# Designing a minibinder against ribosomal protein uS9

An arginine on a helix of the target, with more arginines on a nearby strand and loop, gives this binding site its character. The target is small ribosomal subunit protein uS9 from Planctomycetota, and the binder is a helical protein of 85 residues.

Target: MVAVKKDKINGDALGTGRRKSSIARVRVRAGSGKVTINRKPLEAYFVNDQDREAIVQTLESCSVREAVDVLVRVHGGGTTGQAGAVRMGLARALVSFNEEHFHTLRDGDFLTRDSRMKERKKPGLRGARRGVQFSKR

Starting binder: PTEQERRDEARLERAAAALDAALESSSEEEKRRLAREMEELAERVKSRKVKFQVLVLIYMLMKDAGIFSEEEIQAISAAIDRVLQ

The two are predicted to dock like this:
């Protein structure tokens, strides 16, 4: 049985993330892909594409985008700081939800404060190119 | 949840908060001290679930602090793998 840290009230997997003055408390439960931030849909709360994508990519890395529901209470700081706090709390909640997510999140660098959500800034990593980047150094 | 489980979970929350605070403003010496304290916590907790989660927090501290060697980071990663077996 994969160990899951549960909220006493709802049995949710919990994760807390902090970034500067932002604090996010993240709850993950089995569901259908609904993401709610401070009682608003994800798209209504984080209007900046980069902030929203940080959260979506974390879920997609574990292949749970449509398998879990995520509920977040976040406060303090600005929206970018809040998005960072939420992303970190989500990563911690996903590890609590299913311990196997650790390997996936580690390998994708989703367990660091400076998310690897911009993995594409190294164009030579794509299979559609040849000899674009030589990694010998 | 048992009383021991609640106590261990409270320790986990305090460790997570200490980690985040240390990454914002603590010296290199303080970050190394925190890592040692968290390793001791991981060894003392009875709950395998909490032990796993504390080890993950140590990994996150080491990856973000910028002062730990790759060998140290791999040692923690291996310890996590052993707990998951």
């Amino acid at each position: 049985m994969v160990a899951v840290k549960k909220d006493k009230i709802n049995g949710d997997a919990l994760g807390t993330g902090r970034r500067k003055s932002s604090i996010a408390r993240v709850r993950v439960r089995a569901g259908s892909g609904k993401v709610t931030i401070n009682r608003k849909p994800l798209e209504a709360y984080f209007v900046n594409d980069q902030d929203r994508e940080a959260i979506v990519q974390t879920l997609e890395s574990c292949s749970v985008r449509e398998a879990v529901d995520v509920l977040v209470r976040v406060h303090g700081g600005g929206t970018t700081g809040q998005a960072g706090a939420v992303r970190m709390g989500l990563a911690r909640a996903l590890v609590s939800f299913n311990e196997e997510h650790f390997h996936t999140l580690r390998d994708g660098d989703f367990l660091t404060r400076d998310s690897r959500m911009k993995e594409r800034k190294k164009p030579g990593l794509r299979g559609a190119r040849r000899g674009v980047q030589f990694s010998k150094r | 949840p048992t009383e021991q489980e609640r106590r261990d979970e409270a320790r986990l929350e305090r460790a997570a908060a200490a980690l985040d605070a240390a990454l914002e403003s603590s010296s290199e010496e303080e970050k190394r001290r925190l890592a040692r304290e968290m390793e001791e916590l991981a060894e003392r907790v009875k709950s395998r679930k909490v032990k796993f989660q504390v080890l993950v927090l140590i990994y996150m501290l080491m990856k973000d602090a910028g002062i730990f060697s790759e060998e140290e980071i791999q040692a923690i990663s291996a310890a996590i793998d052993r707990v998951l077996q």

Every structure and binding outcome here comes from computational prediction, not measurement.

The binder initially meets the target with helices 1, 3 and 4. Each mutant is made from the best design so far, the incumbent, and compared with it. All edits are to the binder.

## 1. Mutant M60Q with L84M

Do M60Q and L84M compromise recognition of the target?

Prediction: No, recognition improves, and both edits enter the incumbent.

On helix 3, M60 rests against target R92 and L111. Glutamine keeps touching L111, and its amide adds hydrogen bonds to R92 and the L111 backbone. On helix 4, M84 retains leucine's contacts with target E99 and H103 and also reaches E100. Either edit could account for the gain.

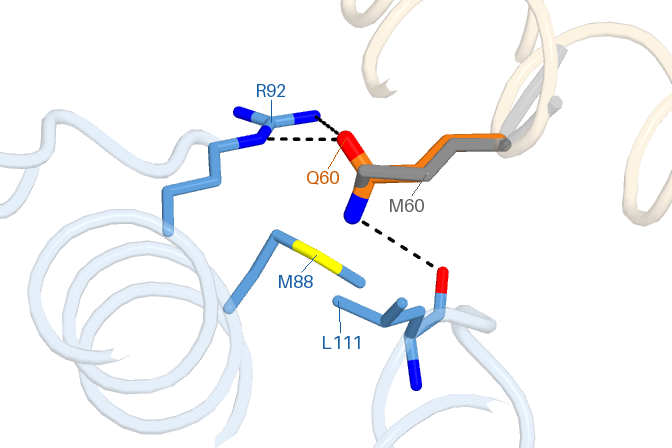
M60Q near target M88, R92 and L111, with the old side chain gray, the new one orange and target residues blue. Dashes in these pictures mark polar contacts in a single prediction; the text counts only contacts that most of the models share.

## 2. Mutant A16E

Tighter or looser binding after A16E?

Prediction: Much looser.

A16, on helix 1, just grazes target R18 and R92, yet glutamate pairs steadily with neither. The pose shifts, and although binder K63 gains a salt bridge to target D109, binder D20 loses its bonds to R92 and the R18 backbone. A small side chain may fit better here.

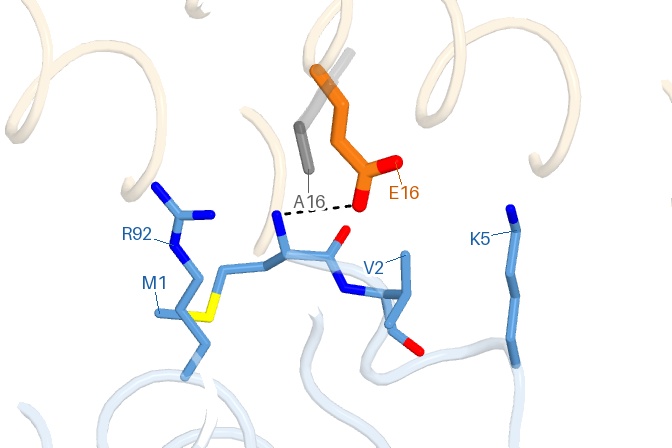
A16E with target M1, V2, K5 and R92.

## 3. Mutant R48I

If the incumbent acquires R48I, which way does binding move?

Prediction: Downward, most likely.

R48, on helix 3, forms a salt bridge with target E99. Isoleucine only brushes target V2, so the lost charge pair probably explains the decline.

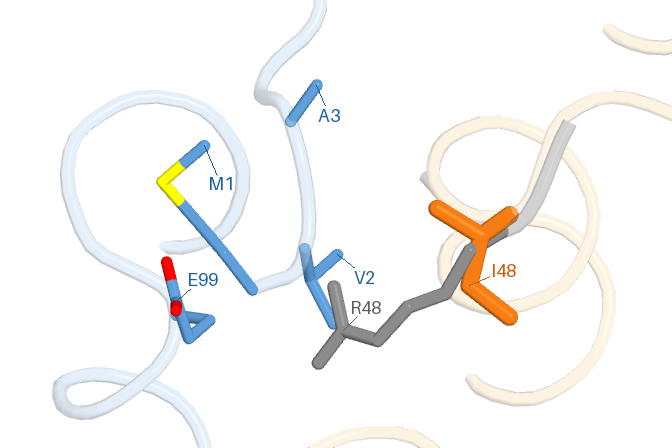
R48I with target M1, V2, A3 and E99.

## 4. Mutant D20N

Does D20N compromise recognition of the target?

Prediction: Yes, severely.

D20, on helix 1, lies against target R18, hydrogen-bonds to its backbone and forms a salt bridge with target R92. Asparagine still touches R18, but bonds to the target's K20 backbone instead, and the pose shifts. The two side chains are similar in size, which suggests that the charge matters.

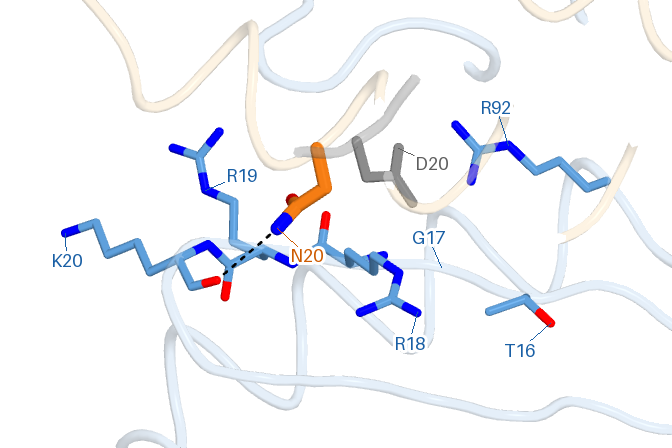
D20N with target T16 through K20 and R92.

## 5. Mutant L34R

Tighter or looser binding after L34R?

Prediction: Looser, by a wide margin.

Neither side chain at this helix 2 position holds a contact with the target. Even so, binder D20 loses its bonds to target R18 and R92. The cause is unclear, though arginine might disturb the binder's own packing.

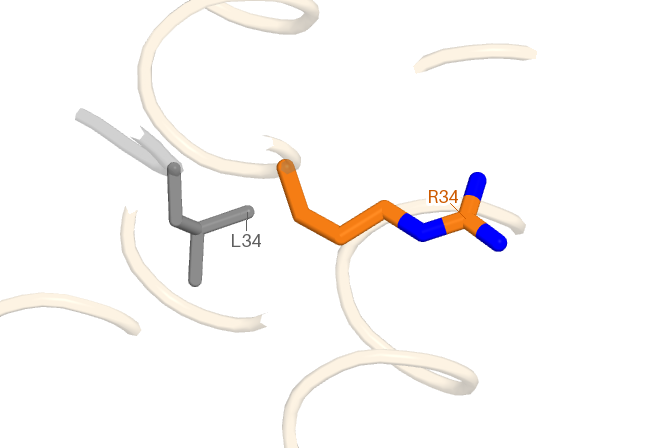
L34R, with no target residue near enough to draw.

## 6. Mutant D20F

Where would binding go if the incumbent took on D20F?

Prediction: Sharply downward, most likely.

Phenylalanine cannot reproduce aspartate's bonds to target R18 and R92, and it finds no lasting partner. Binder E24 also lets go of target K20. As with asparagine, removing the acid appears to unsettle helix 1.

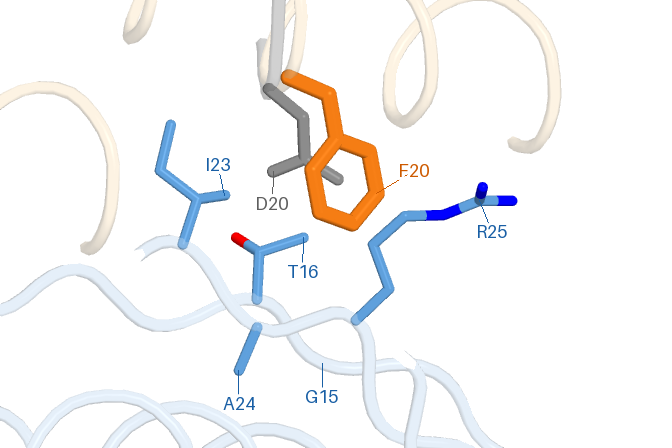
D20F with target G15, T16, I23, A24 and R25, the old binder overlaid on the new pose.

## 7. Mutant K63S

Is recognition of the target compromised by K63S?

Prediction: Yes, heavily.

K63, on helix 3, leans on target T112, which the shorter serine scarcely reaches. In the shifted pose, binder D64 pairs with target R92, while binder D20 loses both R92 and R18. Lysine's length may help keep the binder in register.

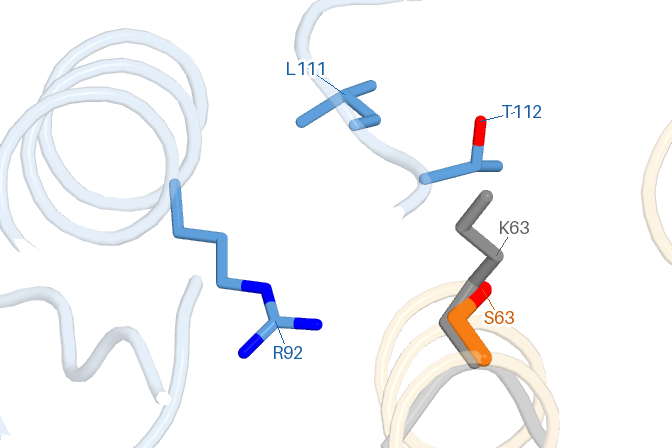
K63S with target R92, L111 and T112, the old binder overlaid on the new pose.

## 8. Mutant Q60I

Tighter or looser binding after Q60I?

Prediction: Looser.

Isoleucine gives up glutamine's hydrogen bonds to target R92 and the L111 backbone, leaving only glancing contact, and the pose moves. This supports a role for the amide, though it does not separate the two edits of mutant 1.

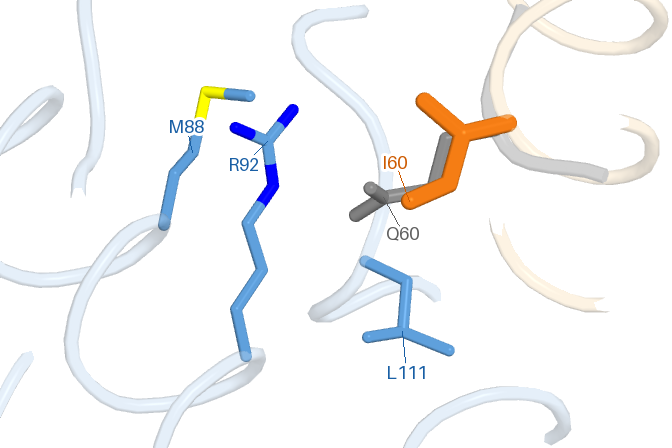
Q60I with target M88, R92 and L111.

## 9. Mutant L23F

Suppose the incumbent acquires L23F: which way does binding move?

Prediction: Far downward, most likely.

L23, on helix 1, sits against target R113 and hydrogen-bonds to it through the binder backbone. Phenylalanine keeps the contact without the bond. Binder D20 gains a salt bridge to target R18 but loses R92 and the R18 backbone, so the bulkier ring may be displacing the helix.

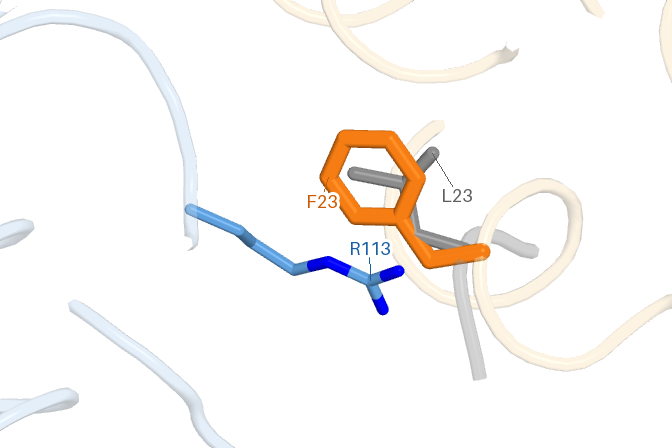
L23F beside target R113.

## 10. Mutant E9F

Does E9F compromise recognition of the target?

Prediction: No, recognition is essentially unaffected, and the incumbent stays.

Early in helix 1, neither glutamate nor phenylalanine engages the target steadily, which probably explains why so large a chemical change matters so little.

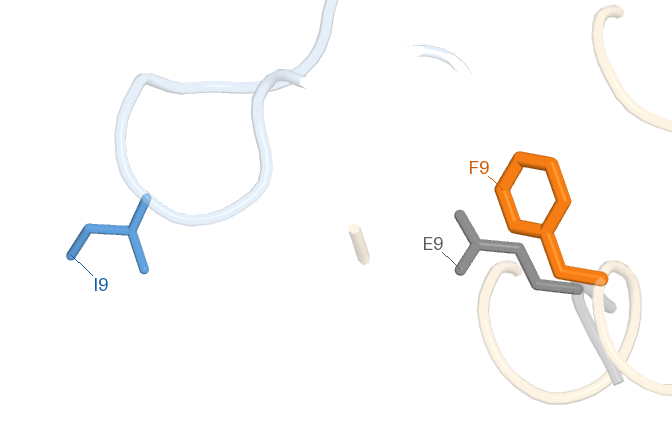
E9F with target I9.

## 11. Mutant S77I

Tighter or looser binding after S77I?

Prediction: Tighter, and the edit is carried forward.

In the incumbent, S77 on helix 4 makes only faint contact with target R106. Isoleucine settles against it, plausibly because the carbon stretch of an arginine offers a surface for nonpolar packing.

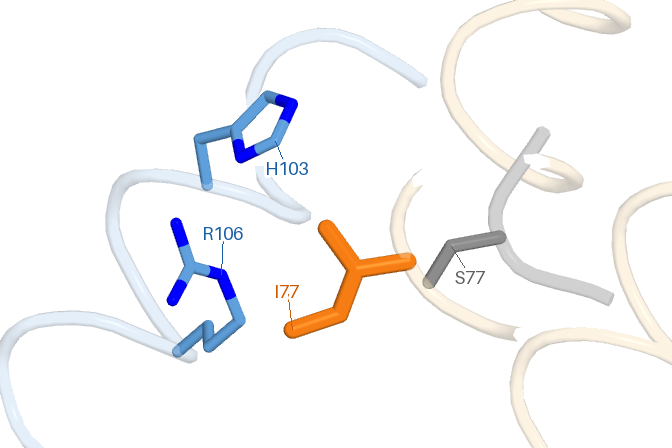
S77I with target H103 and R106.

## 12. Mutant D20E with E24K

With D20E and E24K added to the incumbent, which way would binding move?

Prediction: Steeply downward, most likely.

The longer E20 leaves target R18 and R92 to pair with R113. That arginine is the former partner of binder E24, which also bonds to the target's K20 backbone. Lysine at binder position 24 keeps neither contact and brings positive charge to a basic surface. The two effects cannot be separated.

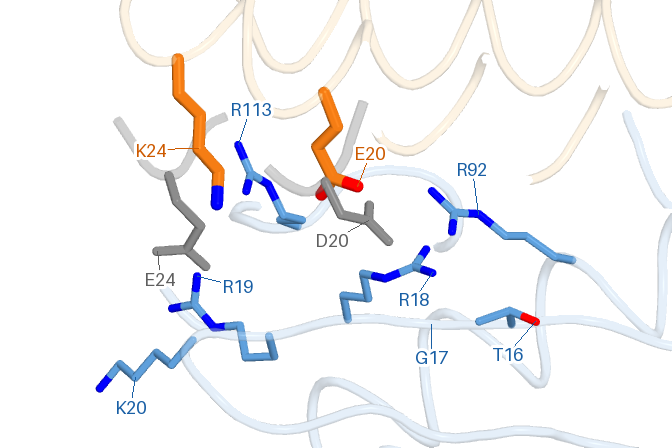
D20E and E24K with target T16 through K20, R92 and R113.

## 13. Mutant L57E

Does L57E compromise recognition of the target?

Prediction: Yes, greatly.

L57, on helix 3, lies alongside target R92. Glutamate keeps that contact and adds a salt bridge, but the pose shifts and binder D20 loses its bonds to R92 and the target's R18 backbone. The new acid may compete with a better-placed one.

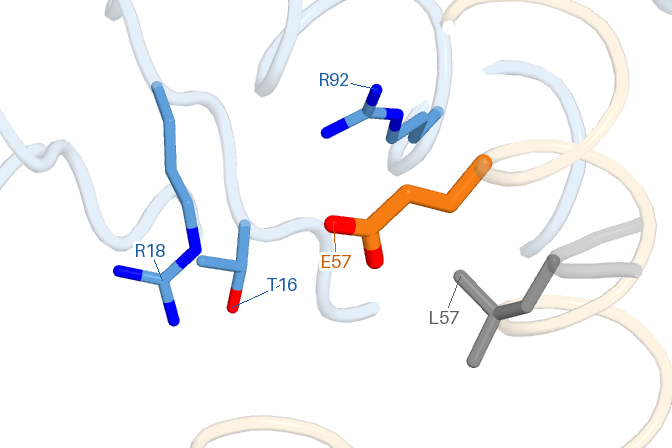
L57E with target T16, R18 and R92.

## 14. Mutant Q53M

Tighter or looser binding after Q53M?

Prediction: Tighter, so this mutant becomes the incumbent.

By this stage Q53, on helix 3, only skims target S96. Methionine nestles against target R92, V95 and S96. Its flexible, nonpolar chain seems to suit this helical surface, covering R92 without competing for its charge.

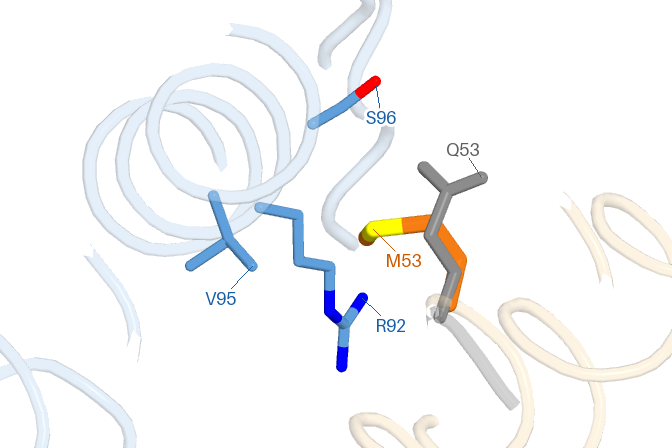
Q53M with target R92, V95 and S96.

## 15. Mutant L19R with Q60E

If the incumbent acquires L19R and Q60E, where does binding go?

Prediction: A long way down, most likely.

L19, on helix 1, lightly touches target R92, and arginine there puts like charges close together. Binder E60 forms a salt bridge with R92 but, lacking an amide donor, loses the hydrogen bond to the target's L111 backbone. Binder E24 also releases target K20 and R113. Either edit, or both, may be responsible.

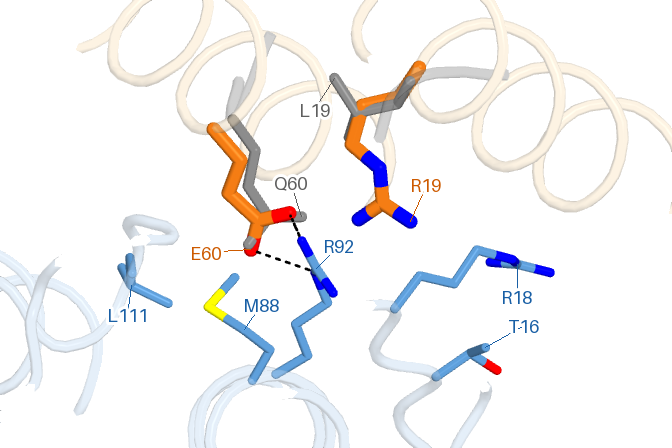
Q60E and L19R with target T16, R18, M88, R92 and L111.

## 16. Mutant L19D

Does L19D compromise recognition of the target?

Prediction: Yes, severely, and the binder cannot be placed reliably.

Aspartate might seem a natural partner for target R92, but without a trustworthy pose its contacts are unknown. Both mutants with a charge at binder position 19 fare poorly, hinting that nonpolar leucine suits this spot.

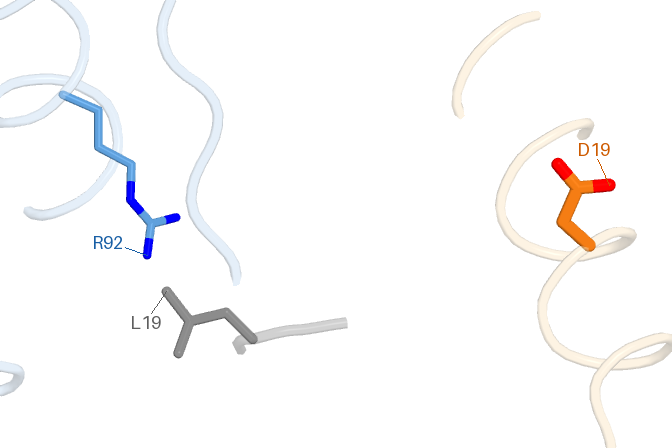
L19D near target R92, with the mutant overlaid on the earlier design's pose.

## What this target wants from a binder

The best design is mutant 14, carrying Q53M, M60Q, S77I and L84M. It is predicted to bind far better than the starting binder, with a confidently modelled interface.

Final binder: PTEQERRDEARLERAAAALDAALESSSEEEKRRLAREMEELAERVKSRKVKFMVLVLIYQLMKDAGIFSEEEIQAIIAAIDRVMQ

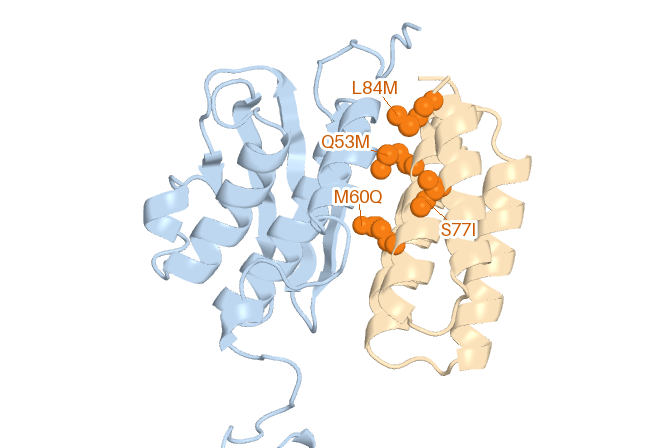
The final complex, with the target pale blue, the binder pale orange and side chains that differ from the start as orange spheres.

The predictions favor giving target R92 complementary neighbors from the binder: aspartate at 20 for its charge, glutamine at 60 for hydrogen bonding, and nonpolar M53 and L57 for packing. Binder L23 and E24 hold target R113, while R48 pairs with target E99.

They also favor nonpolar cover along the target's helices, including isoleucine at binder position 77 against target R106. Binder F52, V56, Y59 and I80, never varied here, and M84 cover the region around target V95, E99, F102 and H103.

The predictions discourage removing the acid at binder position 20, adding acids near target R92 from positions 16, 19 or 57, enlarging L23 to phenylalanine, shortening K63 to serine, or putting arginine at 34. On this basic surface, a new salt bridge is not expected to help if it displaces the bonds that already seat helix 1.